Mutating a nanobody against a Pseudomonas reductase

The target was the reductase component of 4-hydroxyphenylacetate 3-monooxygenase from Pseudomonas aeruginosa.

Target sequence: MSQLEPRQQAFRNAMAHLSAAVNVITSNGPAGRCGITATAVCSVTDSPPTLMLCINRNSEMNTVFKANGRLCVNVLSGEHEEVARHFAGMTEVPMERRFALHDWREGLAGLPVLHGALANLQGRIAEVQEIGTHSVLLLELEDIQVLEQGDGLVYFSRSFHRLQCPRRAA

Starting nanobody, numbered sequentially along the chain: QVQLQESGGGLVQPGGSLRLSCAASGFTFSDAEMSWVRQAPGEGREWVSGINHDGGSTDYADSVKGRFTIARDNVKNTLYLLMDSLKSDDTAVYYCAKVDLPPWFSGVPPRFSWGQGTQVTVSS

Predicted structure:
């Protein structure tokens, strides 16, 4: 039995068709080390390089991210479906164990940076706007690393999909 | 509406084997991601293994890798867990779970639909 209003249900069904890159957002700082899987990430401008991301206000990570003030957006590769499941809470693996299961390095200010991600986008939270159930965080980037090639990981129709990278011609 | 019925638990000696089954109904089983989760006495729930809708992707907790095998039969709507080389630390109630995947990820944990569980006891 659904507890959602019809418009809310229609919105959720529509968003399931909006295919999106899968990311793990990580942080470390005064409030501790943590991360979450997120698809609600979007470029805003390159002048200066700025992203927006949306995090539910009921998530413990919302409070931790705001208190730490710096985040890394790790754009997942097709080989990172397991990572996506762990940081989404699908596997019940405790937070500290999630960082032990794959290769992570220390980034700016101690941010966890995922080895082999398609990109690692480290930045500071420049603005926060509260909208309904979510916070919109504007992340002004301080470091950008990009992997030369790799398959993507896409979320679509409530499933993870590996998006094979076309091979570049010489 | 979702119905999950585990079976196949019991008492075994260390080094023994068991096969758990989970009969599923009330949803399209072949579209669903499924997992096994266990709860030892006085402990929280521990994820054991997961499998995607067609069986093409499986994953295991480090504590059971190489000893347990997850499988599914989408014709019979049944999830399985084959447990080999059982240890006393494997003693727990084992639950079959349907993972309710959200339309997007923004920090809300997934919801699970659970069975009643089946007891596995590893004791000499």
């Amino acid at each position: 039995m659904s507890q959602l209003e019809p418009r809310q249900q229609a919105f959720r069904n529509a968003m399931a068709h909006l295919s999106a890159a899968v990311n793990v957002i990580t942080s470390n700082g005064p409030a501790g080390r943590c991360g979450i899987t997120a698809t609600a990430v979007c470029s805003v401008t390159d002048s200066p390089p700025t992203l927006m991301l949306c995090i539910n206000r009921n998530s413990e990570m919302n409070t931790v991210f705001k208190a730490n003030g710096r985040l890394c957006v790790n754009v997942l590769s097709g080989e990172h479906e397991e990572v996506a499941r762990h940081f989404a809470g699908m596997t019940e693996v405790p937070m500290e164990r999630r960082f032990a299961l794959h290769d992570w390095r220390e980034g700016l200010a101690g941010l966890p940076v995922l080895h082999g991600a398609l990109a690692n986008l480290q930045g500071r939270i420049a603005e926060v706007q509260e909208i309904g159930t979510h916070s919109v965080l504007l992340l002004e980037l301080e470091d950008i690393q990009v992997l030369e090639q790799g398959d993507g990981l896409v979320y679509f129709s409530r499933s993870f999909h590996r998006l094979q990278c076309p091979r570049r011609a010489a | 509406q979702v119905q999950l019925q585990e079976s196949g638990g019991g008492l075994v000696q260390p080094g023994g084997s068991l096969r758990l089954s989970c009969a599923a109904s009330g949803f399209t089983f072949s579209d669903a991601e499924m997992s096994w989760v266990r709860q030892a006495p006085g402990e929280g729930r521990e994820w054991v293994s997961g499998i995607n809708h067609d069986g093409g992707s499986t994953d295991y907790a480090d504590s059971v890798k190489g000893r347990f095998t997850i499988a599914r039969d989408n014709v019979k709507n049944t999830l399985y867990l084959l447990m080999d080389s059982l240890k006393s630390d494997d003693t727990a109630v084992y639950y079959c779970a349907k993972v309710d995947l959200p339309p997007w990820f923004s920090g809300v944990p997934p919801r699970f639909s659970w069975g009643q569980g089946t007891q596995v006891t590893v004791s000499s």

All structures and outcomes here were predicted rather than measured, and real binding may differ.

1. The first mutation was P103→F in the binder's CDR3, where the proline rested against R12, M15 and A16 of a target helix. In this binder, it was predicted to reduce binding sharply. The variant could not be placed on the target with confidence, so its contacts were unknown. The phenyl ring may have been too large for the space beside the helix. The starting design was kept.

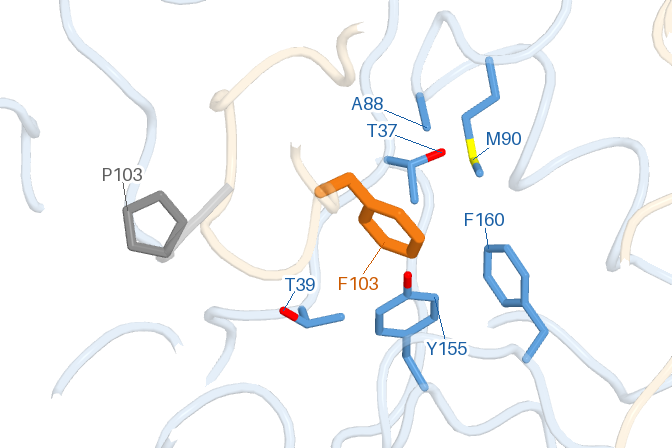
P103→F near target T37, T39 and Y155, with the old binder laid onto the new pose, the old side chain gray, the new one orange and target residues blue. Throughout, dashed lines are the polar contacts of just the one model drawn; the text follows the consensus of the predictions, so the two can differ.

2. This variant combined E33→D, L101→I and F112→R. Binder E33 formed a salt bridge with target R85, L101 lay against target M90 and R158, and F112 only grazed target G89, M90 and E92. Predicted binding was about the same as for the starting design, which stayed in place. D33 kept the salt bridge, while I101 lost M90 but added a backbone hydrogen bond to R158. R112 bonded to the G89 backbone and paired with E92. Gains and losses may have cancelled, or each may have been small.

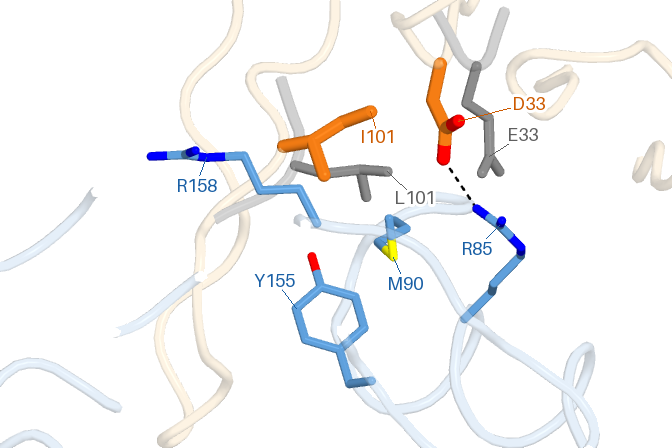
L101→I and E33→D with target R85, M90, Y155 and R158.

3. Three CDR3 neighbours changed together: P103→E, W104→F and F105→V. P103 and W104 lay along the target helix around R12 and M15, and F105 nestled among target T37, A38, T39, A88, Y155 and F160. The variant's modelled grip was far looser than before, and it was dropped. No reliable pose emerged. Losing the extensive packing of F105 was a plausible cause, but the three effects could not be separated.

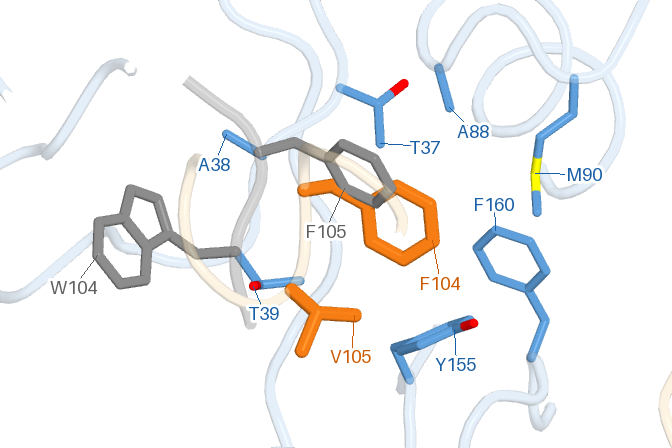
W104→F and F105→V near target T37, T39, Y155 and F160, with the old binder laid onto the new pose.

4. Next came E33→Y, W104→F and F112→R. In the starting binder, E33 paired with target R85, W104 touched target F11, R12 and M15, and F112 skimmed the target loop from G89 to E92. Together, the mutations were a large predicted improvement, giving the best design so far. Y33 packed against target M90, and F104 kept only M15. R112 hydrogen-bonded to the target backbone at G89 and M90 and formed a salt bridge with E92. A firmer hold on this loop probably helped, though no single mutation could be credited, and R112 had brought no net gain in variant 2.

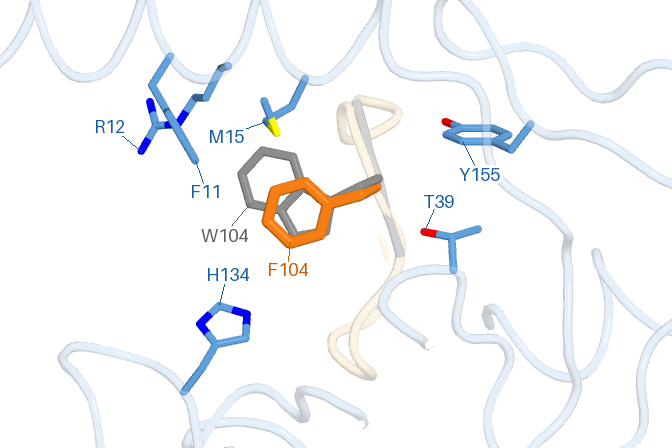
W104→F with target F11, R12 and M15.

5. N52→D placed a negative charge at a CDR2 position that had no lasting contact with the target. It improved predicted binding and was carried forward. The new aspartate sat near target E81, a like charge, so its own contacts did not explain the gain. The benefit may have been indirect, since binder Y33, W47 and D59 gained packing against target R85, V93 and T91, respectively.

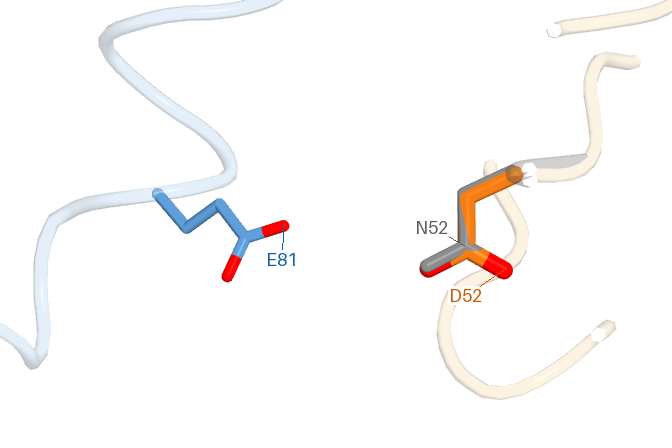
N52→D near target E81, with the old binder laid onto the new pose.

6. Y33→E and F104→W restored two starting residues, alongside P102→L. Binder Y33 had leaned on target R85 and M90, F104 on target M15, and the P102 backbone had bonded to target Y155. In this binder, the combination reduced computed binding and was set aside. E33 and W104 recovered their original contacts, and L102 kept the backbone bond while reaching target R12. However, binder D59 lost its salt bridge to R85, and binder R112 its bond to target G89. Those losses may have outweighed the gains.

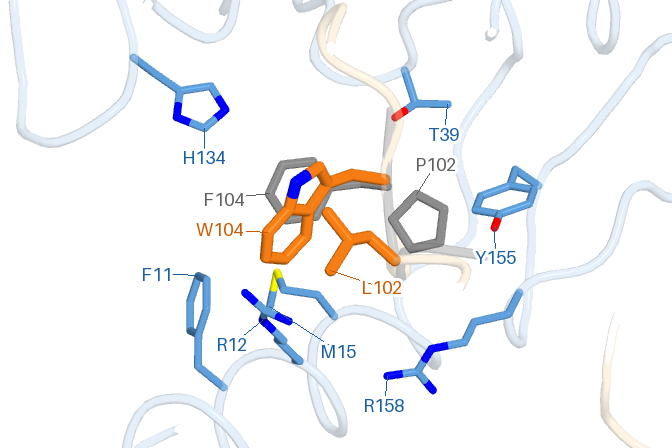
F104→W and P102→L with target F11, R12, M15 and Y155.

7. R111→H altered a CDR3 residue with no persistent partner on the target. The variant was predicted to bind much like the best design so far and was not adopted. Histidine found no steady partner either, which suggested that this side chain contributed little to the interface.

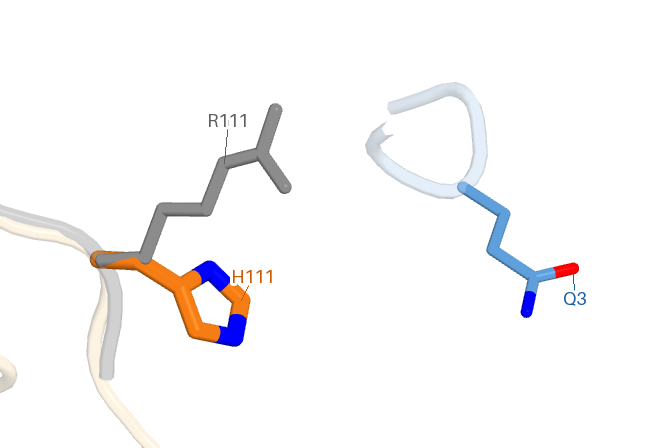
R111→H with target Q3.

8. F104→Y added a hydroxyl to the binder ring that lay against target M15. The expected grip was no tighter or looser than before, so F104 stayed. Tyrosine made the same contact with M15, and its hydroxyl apparently added nothing useful.

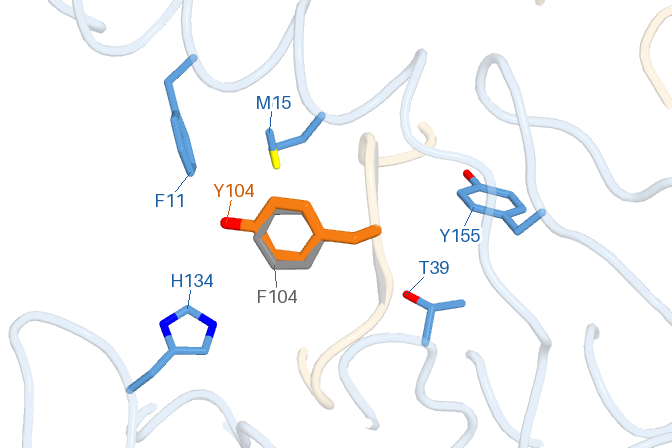
F104→Y with target F11, M15 and Y155.

9. S106→D changed a CDR3 serine that hydrogen-bonded to target H134 and, backbone to backbone, to target N56. Introduced into this binder, it was a slight improvement for predicted binding, and the variant became the best design so far. Aspartate kept both bonds, added another to N56 and packed against both residues. The larger carboxylate side chain probably engaged this polar site more fully than a hydroxyl could.

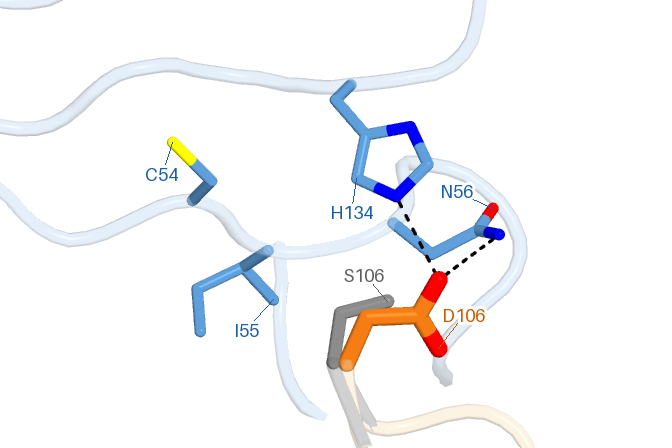
S106→D with target C54, I55, N56 and H134.

10. R112→K exchanged one positive side chain for another. The binder's arginine had bonded to the target backbone at G89 and M90 while lying against target E92 in a salt bridge. The mutation weakened modelled binding, and arginine was retained. Lysine preserved the salt bridge and the G89 bond but lost the M90 bond and the packing against E92. Charge alone seemed insufficient, probably because arginine's flat guanidinium group could span more of the loop than a single amine.

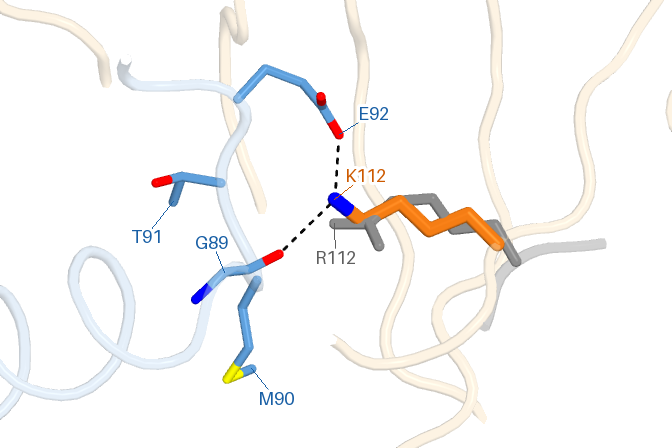
R112→K with target G89, M90, T91 and E92.

11. D106→N replaced the binder aspartate that bonded to target N56 and H134 with its neutral amide. In this binder, the swap was predicted to reduce binding, so D106 remained. Asparagine still touched both residues but lost the additional hydrogen bond to N56. Because the two side chains were so similar in shape, the difference likely lay in aspartate's charge or its second acceptor oxygen.

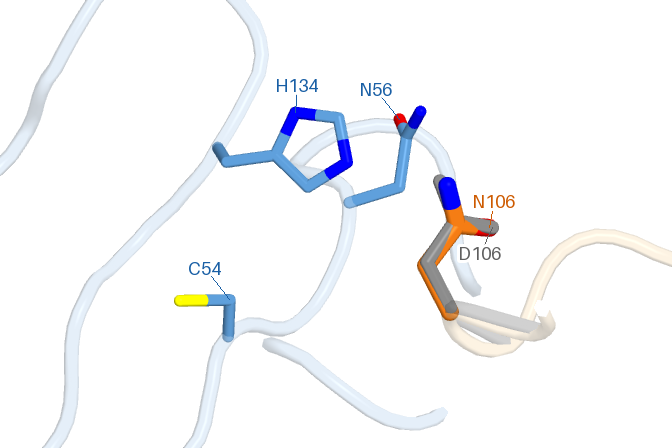
D106→N with target C54, N56 and H134.

12. P103→E was tried alone, at a binder proline that by now touched target R12, M15, A16 and R158. The variant was a weaker predicted binder than the best design so far and was discarded. Glutamate did form salt bridges with R12 and R158 and a hydrogen bond to target Q9. Elsewhere, though, binder W47 lost its bond to target T91 and its contact with target E92, and binder D59 lost its salt bridge to target R85. Accommodating the longer side chain may have shifted the binder.

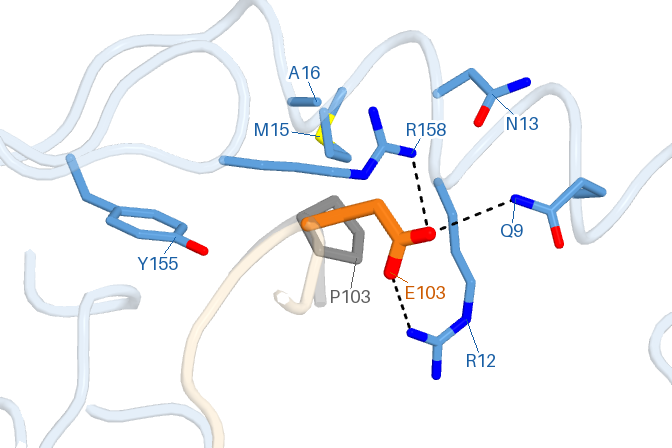
P103→E with target Q9, R12, A16 and R158.

13. This variant carried P102→L, D106→S and R111→K. The binder's P102 backbone had bonded to target Y155, D106 had engaged target N56 and H134, and R111 had no stable contact. The computed grip was looser than before, and none of the three was kept. L102 touched target R12 but lost the Y155 bond, S106 gave up aspartate's extra contacts, and K111 remained unengaged. Positions 102 and 106 were the likelier causes, in line with variants 6 and 9.

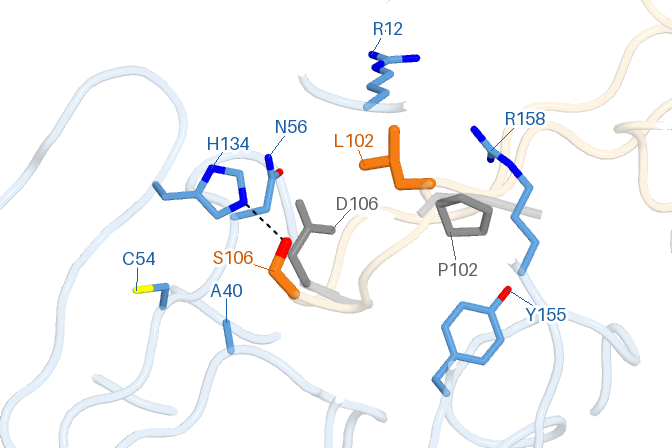
D106→S and P102→L with target R12, N56, H134 and Y155.

14. D106→S was then combined with P109→D and R112→Y. Binder D106 had bonded to target N56 and H134, P109 had brushed target A88, and R112 had held target G89, M90 and E92. The set was a large setback for predicted binding and was not carried forward. Y112 kept the hydrogen bonds to the loop backbone but lost E92, S106 lost the extra N56 bond, and D109 made only glancing contact. The missing salt bridge and the loss of proline's stiffness may both have added to the cost of the serine.

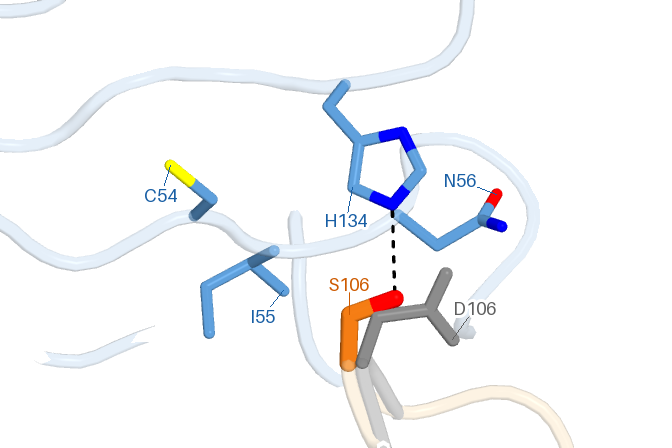
D106→S with target C54, I55, N56 and H134.

15. P103→G removed the binder ring that rested on target R12, M15, A16 and R158. It had essentially no effect on expected binding, and proline was kept. Glycine hardly reached those residues, so proline's packing appeared dispensable. Read alongside the phenylalanine and glutamate variants, this suggested that the position mainly needed to stay small.

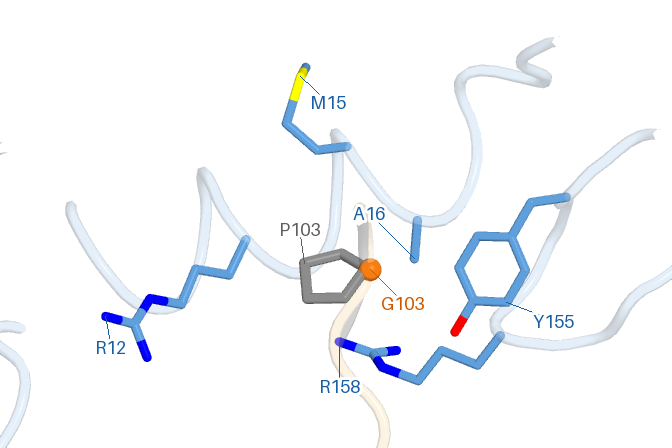
P103→G with target R12, M15, A16 and R158.

16. F105→T put a small polar residue in place of the binder ring surrounded by target T37, A38, T39, A88, Y155 and F160. In this binder, it greatly reduced predicted binding, and F105 stayed. Threonine kept the backbone bonds to T39 and added hydrogen bonds to the T37 and T39 backbone, but packed only against T37. The new polar bonds apparently could not make up for a largely emptied pocket.

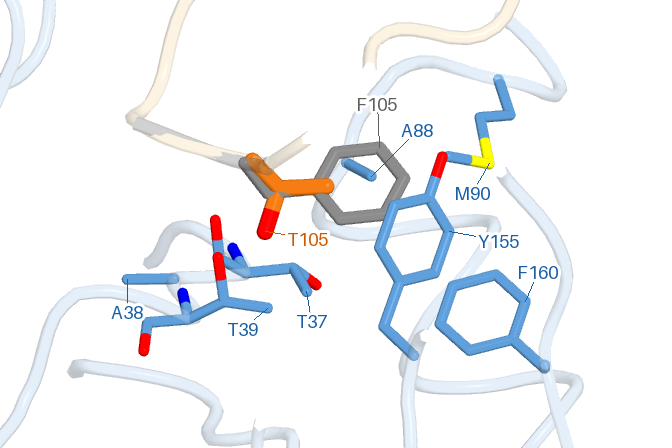
F105→T with target T37, A38, T39, A88, Y155 and F160.

The best design overall was variant 9, which carried E33→Y, N52→D, W104→F, S106→D and F112→R. It was predicted to bind far better than the starting nanobody, with a confidently modelled interface.

Final sequence: QVQLQESGGGLVQPGGSLRLSCAASGFTFSDAYMSWVRQAPGEGREWVSGIDHDGGSTDYADSVKGRFTIARDNVKNTLYLLMDSLKSDDTAVYYCAKVDLPPFFDGVPPRRSWGQGTQVTVSS

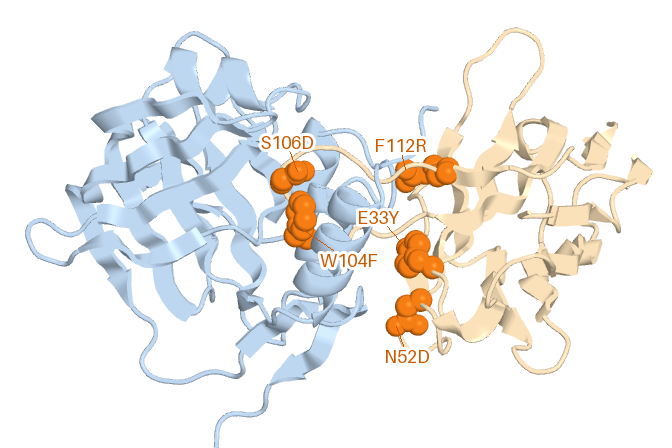
The whole final complex, with the target pale blue, the binder pale orange and side chains that differ from the start as orange spheres.

For this target, the predictions favored an interface carried mainly by CDR3. They preferred phenylalanine at binder position 105 to fill the pocket by target Y155 and F160, aspartate at 106 for target N56 and H134, and arginine at 112 to hold both the target loop backbone and E92. Binder position 103 suited a small residue, 104 accepted phenylalanine or tyrosine, and 111 tolerated histidine. Outside CDR3, aspartate at 52 was favored for unclear reasons, and tyrosine at 33 lay against target R85 and M90, though it was never tested alone.

The predictions argued against a small polar residue at binder position 105, a bulky or long one at 103, and the seemingly conservative swaps to asparagine at 106 or lysine at 112. New salt bridges or hydrogen bonds were no guarantee of better predicted binding when existing contacts were lost along the way.